Researcher: The target is a DUF6699 domain-containing protein from Microascaceae, possibly a single domain of it: MAATAKKTDVRNINDLEKEGIELKISPETQKTGWKINTSPSTVDDPAVLKELLTTPAVKRIDLQFPLGIEVTARNLKGVTIKDALDAIHKAYKKRADDELDNPYLAGFEWDKEESWTKLIVHLSKTSSAPIEKKKKK

The starting design is an 89-residue minibinder: SRLAERKREAYDEARREIAEILREVPDPEIRERLRRMFADGVEGVEMRTVRFLLRQGAGENSEELYRRIEERYDRMLRRIEQYRYEYNQ

Computed backbone of the complex, before any changes:
């Protein structure tokens, strides 16, 4: 079920560990088709951008890249997929395609053994777009 | 070039072996995503992302499938490195 941004039950991420609440990440983030050096509006389905990144919704979350870069997404009404992609794009927008070994967003992973408050950013060389007919324009 | 041909053979062999393992991934969308990652130019596949996708699409079997895929990928990389060494002799 895709969640829209709603005010009810927006959490401070620092409270989740003591409450025993495990984050779930929107599966839409695994199939955006998005290159991180391009505008988030270029995702295959822009309607997903307004959906919440996590369940429960959180006001702030850190996004950790494999090479040590970390960015933060914030939204008092709940961090959306757009907020996450905007934060990433700000860090990568000036990188040319040949400067990125793995330009496509593949998804975000929450792993409490690594961090309760950070997501691991996964990237790939190949597009994360759905396997269905992508040639409808 | 002779090096390029031997590298292509190693890519093709690994890709075929990994494709057989991927048939065991029950989620068809994840299976196709993984297949695309190992298509042309398999050097530089981000294996952390492979493992992540397997966790999304293969459930309790994800770690066993990852180990089998990793073995094939690592063998391919070792063969390519050996060919580069031999070529530079």

Where do they meet?

Modeller: The binder's third helix lies against target strands, with Phe52 on the target's Gly107, Phe108, Glu109 and His122, and on nearby Gln30. Its second helix reaches the target loop around Ser128 to Ile131. The structures and every effect I describe are computed, not measured. Each trial is compared with the parent sequence, the best design so far.

Researcher: Is the variant with Arg36 to Phe and Arg48 to Ala predicted to bind better?

Modeller: No, it is predicted worse. In the second helix, Arg36 hydrogen-bonds to the target's Ala129 backbone and packs on Ile131, whereas Phe, unable to make that bond, rests on Thr126. In the third, Ala48 loses the arginine's packing on target Pro66. Either loss could be responsible.

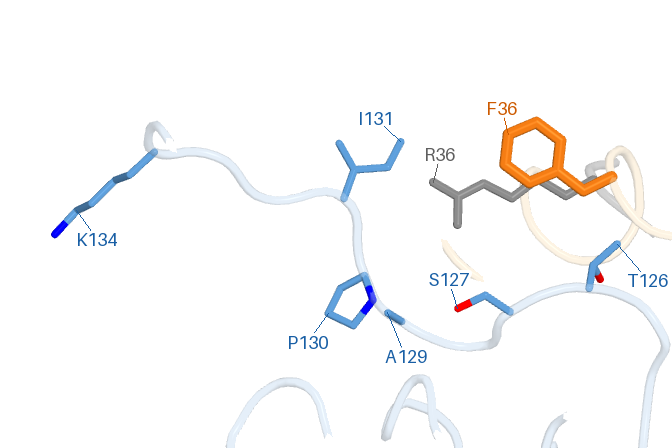
Arg36 to Phe beside Thr126, Ala129 and Ile131, with the old side chain gray, the new one orange and target residues blue. In every panel, a dashed line is a polar contact in that particular model; the discussion ignores those that don't recur across predictions.

Researcher: Would Glu43 to Asp with Gln56 to Asn hurt binding?

Modeller: Yes, it's predicted to hurt. Loop residue 43 loses its faint touch on target Lys125, while Asn56, in the third helix, keeps the hydrogen bond and packing with target Gln30. The binder's Thr49 trades its bond to the target's Leu123 backbone for one to His122, so the helix may sit differently.

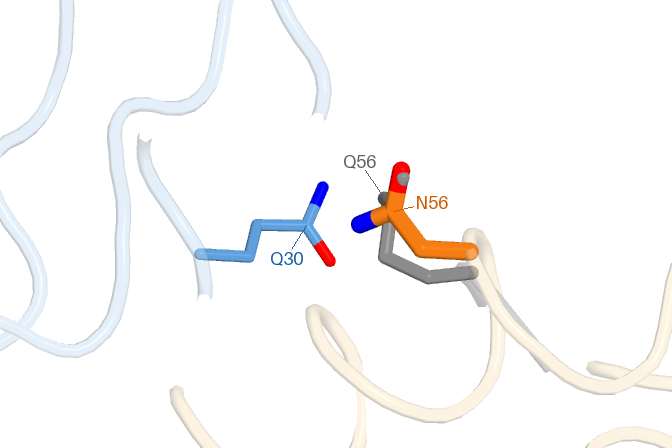
Gln56 to Asn beside target Gln30.

Researcher: Does Asp40 to Gln with Leu53 to Gln leave less affinity than the parent sequence has?

Modeller: No, it is predicted to hold more, and both edits carry forward. Neither old residue has a steady target contact. Now Gln40, in the loop, packs on target Thr126, and Gln53, in the third helix, grazes Gln30 and Ala106. Glutamine plausibly suits these largely polar surroundings, though the credit can't be divided.

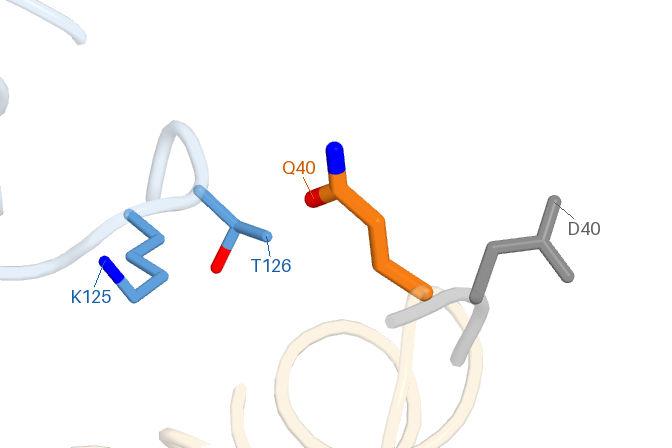
Asp40 to Gln near target Lys125 and Thr126.

Researcher: What's the verdict on Glu46 to Gln?

Modeller: Unfavorable, with weaker predicted binding. This third-helix residue loses its charge and its slight contact with target Leu123, still brushing Asn102. The binder's Thr49 again loses its bond to Leu123, which may outweigh new salt bridges from binder Arg48 to target Glu109 and Asp111.

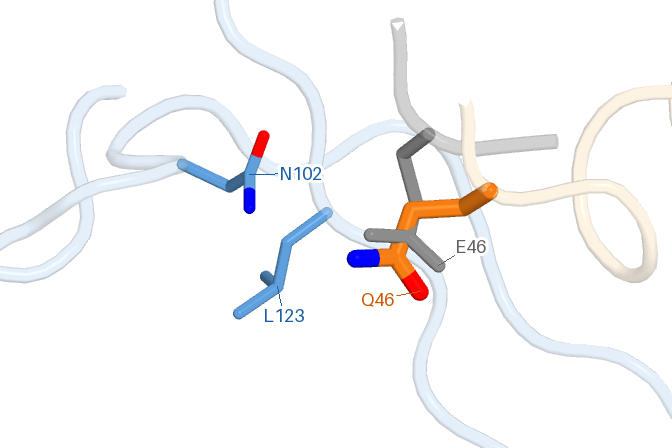
Glu46 to Gln near target Asn102 and Leu123.

Researcher: Do Glu29 to Trp and Gly44 to Glu together favor binding or disfavor it?

Modeller: They strongly disfavor it in the prediction, leaving no reliable complex. Glu29, in the second helix, only skims target Lys31 and Pro130, and Gly44, in the third, skims Lys125. Larger side chains might crowd the site, but such light contacts don't explain the result.

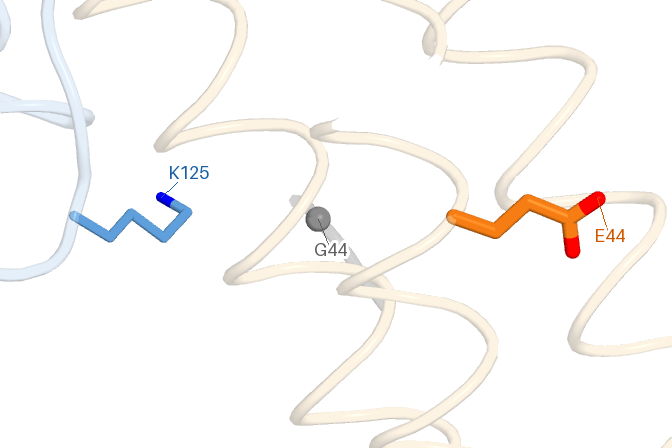
Gly44 to Glu, laid onto the parent's pose near target Lys125.

Researcher: Where does Gln56 to Asn alone stand relative to the parent sequence?

Modeller: Far behind in predicted binding. Asn keeps the hydrogen bond to target Gln30 but no longer packs against it. Being one carbon shorter, it may fit this partner less well.

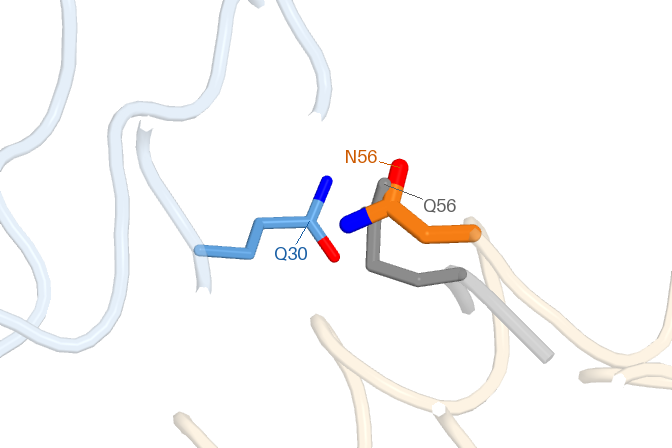
Gln56 to Asn with target Gln30.

Researcher: Is Ile30 to Leu with Arg36 to Lys predicted to be the better binder?

Modeller: No, it is predicted much worse. The binder's residue 30, in the second helix, loses a marginal touch on the target's Gln30. Lys36 keeps the charge but gives up arginine's bonds to the target's Ser127 and Ala129 backbone, suggesting that the branched, hydrogen-bonding tip matters. The binder's Thr49 and Gln56 also lose their bonds to Leu123 and Gln30.

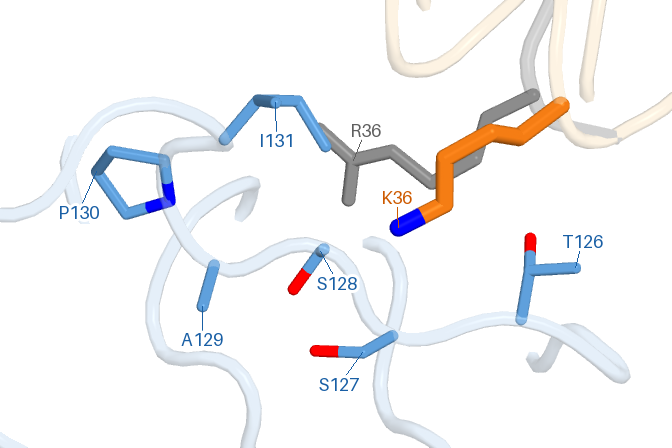
Arg36 to Lys along the target loop from Thr126 to Ile131.

Researcher: Would Phe52 to Lys hurt how the binder sticks?

Modeller: Yes, it's predicted to hurt badly, and the binder can't be placed with confidence. Phe52 covers the target's Gly107, Phe108, Glu109, His122 and Gln30. Glycine leaves room for a flat ring against the strand, and a flexible, charged lysine probably can't fill that space.

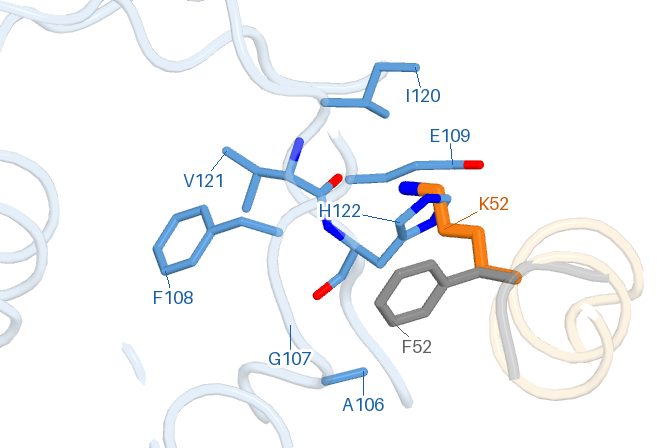
Phe52 to Lys, laid onto the parent's pose by target Gly107, Phe108, Glu109 and His122.

Researcher: Does Arg33 to Leu with Arg36 to Tyr retain less affinity?

Modeller: Yes, far less is predicted, with no dependable pose. In the parent, these second-helix arginines hydrogen-bond to target Gln30 and to the Ser127 and Ala129 backbone, respectively. Less polar replacements likely serve those partners poorly, though neither edit is isolated.

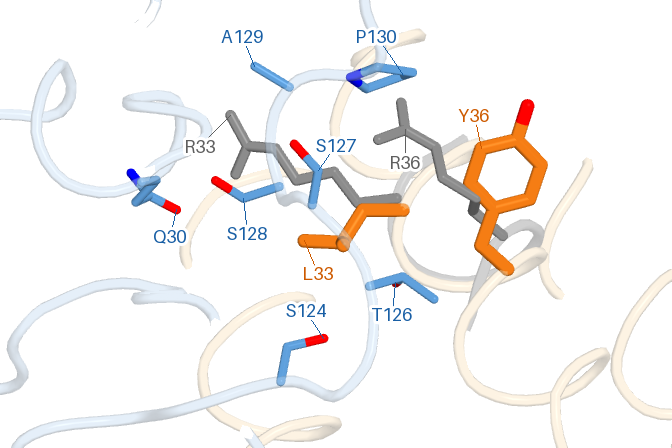
Arg33 to Leu and Arg36 to Tyr near target Gln30 and Ser127 to Ala129.

Researcher: What's the verdict on Glu43 to Asp alone?

Modeller: Favorable, with stronger predicted binding, so it joins the parent sequence. Glu43 has no steady partner, but Asp hydrogen-bonds to target Asn102 and both packs and forms a salt bridge with Lys125. The binder's Glu46 also gains bonds to target Ser124 and the Lys125 backbone. The shorter acid seems to seat this region better, although it made no such contacts in the earlier pairing with Asn56.

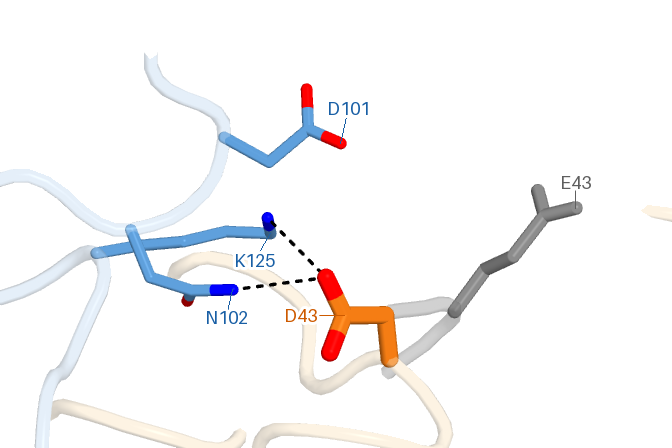
Glu43 to Asp near target Asn102 and Lys125, with the old binder laid onto the new pose.

Researcher: Does Gly41 to Pro with Gln56 to Asn favor binding or disfavor it?

Modeller: The prediction disfavors it heavily. Pro41, in the loop, loses glycine's light touch on target Lys125, and Asn56 bonds to target Gln30 without packing. The binder's Asp43 also lets go of Asn102 and Lys125. Since Asn56 has already cost predicted binding alone, proline needn't be the cause.

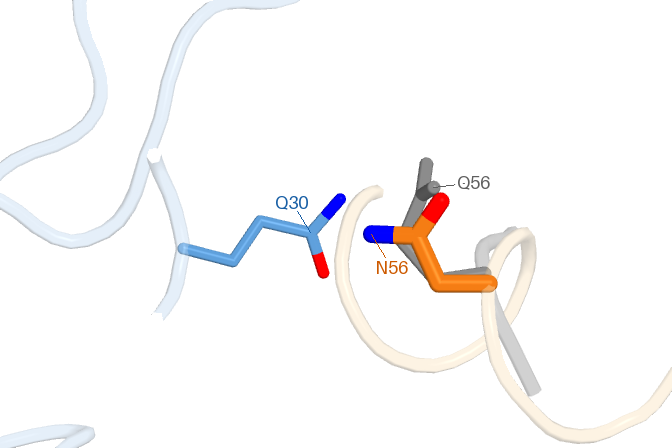
Gln56 to Asn next to target Gln30.

Researcher: Where does Gln56 to Asn by itself stand against the current parent sequence?

Modeller: Behind it, as modelled. This time Asn keeps both bond and packing with target Gln30, while binder Asp43 loses its packing on Lys125. Lost Gln30 packing therefore can't fully explain the preference for glutamine.

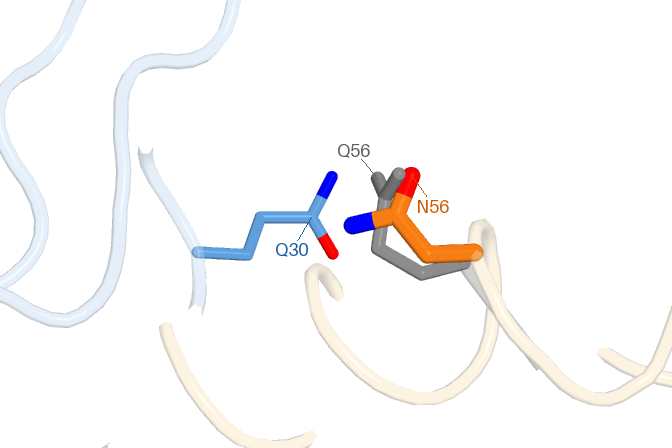
Gln56 to Asn and the target's Gln30.

Researcher: Is Arg36 to Leu with Phe52 to Asn predicted to bind better?

Modeller: No, far worse, and no credible pose is predicted. In this parent, Arg36 packs on target Thr126 and sits near the like charge of Lys134. Any relief from removing that charge is probably swamped by replacing the ring at 52 with a small polar group.

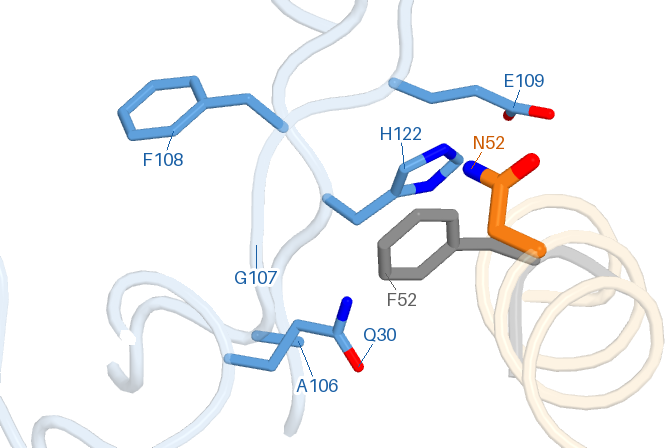
Phe52 to Asn, laid onto the parent's pose by target Gln30, Gly107 and His122.

Researcher: Would Glu46 to Gln with Phe52 to Met hurt binding?

Modeller: Yes, it's predicted to hurt severely, leaving the pose uncertain. Glu46 now bonds to target Ser124 and the Lys125 backbone, where a neutral amide may be a weaker acceptor. Met is hydrophobic but lacks the flat face that Phe lays on the strands. Either could matter.

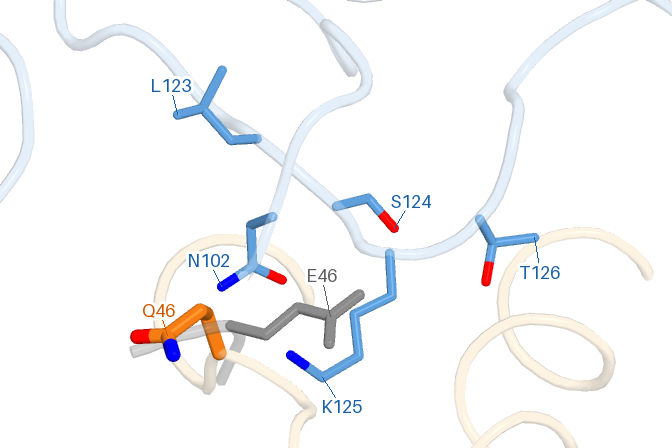
Glu46 to Gln, laid onto the parent's pose near target Ser124 and Lys125.

Researcher: Does Phe52 to Ala with Gln53 to Arg retain less affinity?

Modeller: Yes, much less is expected, and no trustworthy complex emerges. Ala removes the ring covering the target's strands, while Gln53 only brushes target Gln30 and Ala106. The ring is the likelier cause, though arginine could contribute.

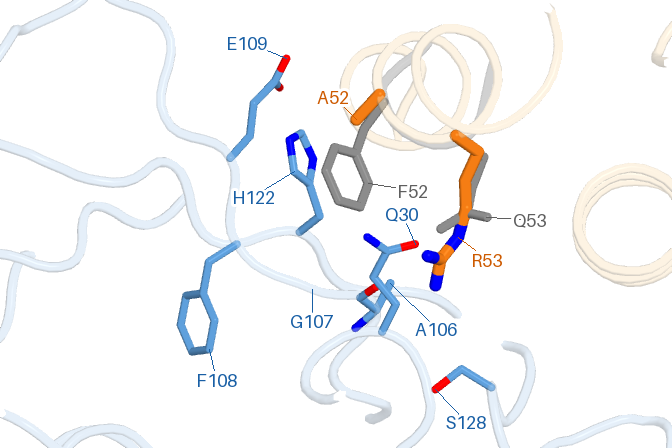
Phe52 to Ala and Gln53 to Arg, laid onto the parent's pose by target Gln30, Ala106 and Phe108.

Researcher: What's the verdict on Glu46 to Ala with Thr49 to Arg?

Modeller: Unfavorable, with much weaker predicted binding and no settled pose. Ala can't make Glu46's bonds to target Ser124 and Lys125. Thr49 packs on target His122 and bonds to the Leu123 backbone, a close fit that a long arginine may disrupt.

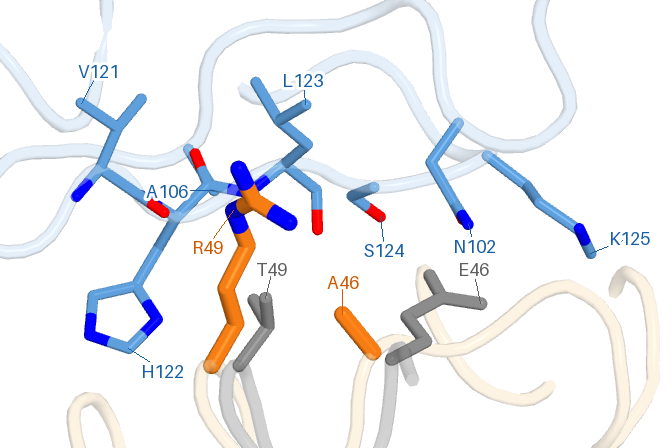
Glu46 to Ala and Thr49 to Arg, laid onto the parent's pose along target His122 to Lys125.

Researcher: Does Gly41 to Pro with Gly44 to Ala favor binding or disfavor it?

Modeller: The prediction favors it, and both carry forward. Pro41 just grazes target Lys125, like the glycine, and position 44 has no steady contact either way. Binder Val45 gains packing on target Asn102, while Asp43 loses its packing on Lys125. Replacing flexible glycines may steady the loop and the start of the third helix, but that is an inference about the pair.

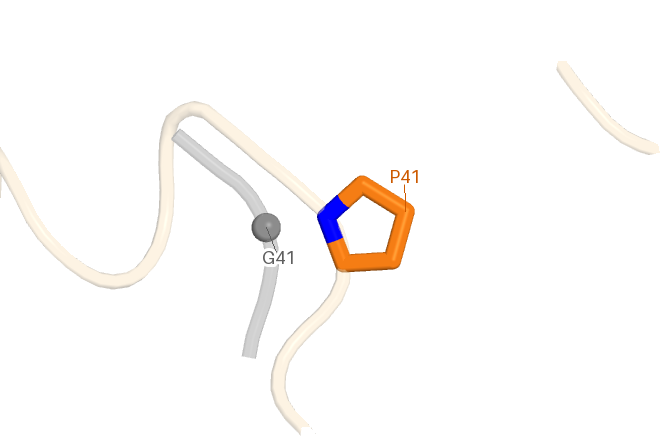
Gly41 to Pro, with no target residue close enough to be drawn.

Researcher: Where does Arg33 to His stand relative to the parent sequence?

Modeller: About level in predicted binding, so Arg33 stays. Here arginine only skims target Gln30, Lys31 and Ser128. His bonds to Thr126 and its backbone and packs on Ser128, yet those added contacts bring no clear gain.

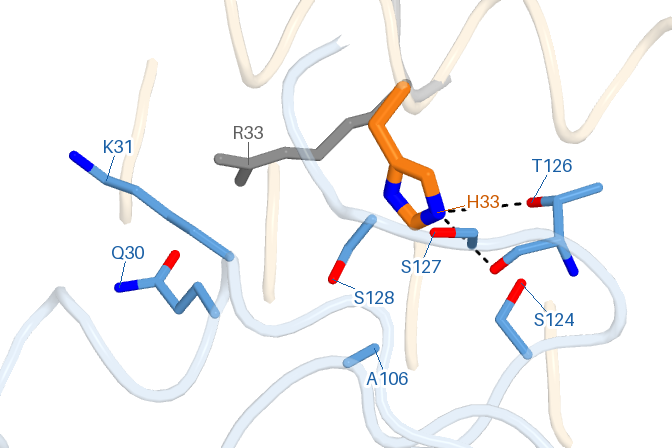
Arg33 to His near target Gln30, Thr126 and Ser128.

Researcher: Which design is best overall?

Modeller: The one carrying Asp40 to Gln, Gly41 to Pro, Glu43 to Asp, Gly44 to Ala and Leu53 to Gln. It has a confidently modelled interface and is predicted to bind far better than the start: SRLAERKREAYDEARREIAEILREVPDPEIRERLRRMFAQPVDAVEMRTVRFQLRQGAGENSEELYRRIEERYDRMLRRIEQYRYEYNQ

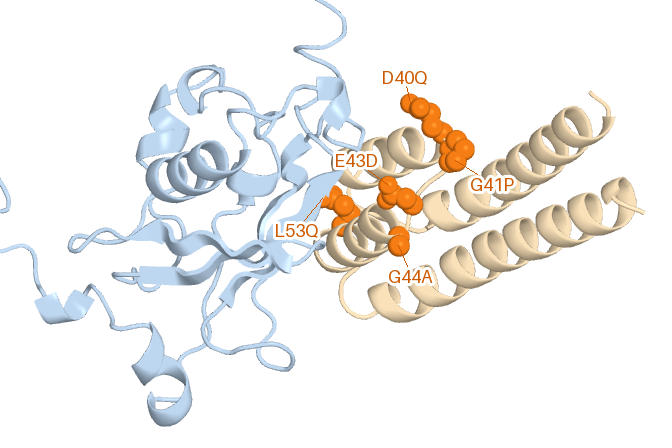
The final complex, with the target pale blue, the binder pale orange and side chains that differ from the start as orange spheres.

Researcher: What does this target want from a binder?

Modeller: The predictions favor an aromatic ring at binder position 52 against the target's strands, flanked by a compact Thr49 on His122 and Leu123, Arg55 paired with Glu109, and a full-length Gln56 on Gln30. They favor acids at 43 and 46 for the target's Asn102, Ser124 and Lys125, with the shorter Asp at 43, and Pro41 with Ala44 nearby. Gln40 and Gln53 are favored as a pair. Arg36 appears to suit the backbone of the target's Ser127 loop, though it is never changed alone, while position 33 tolerates His.

They argue against removing the ring at 52, shortening Gln56 or neutralizing Glu46. They also caution against trading Thr49's backbone bond for contacts elsewhere, since extra salt bridges from binder Arg48 appear only in variants predicted to bind worse.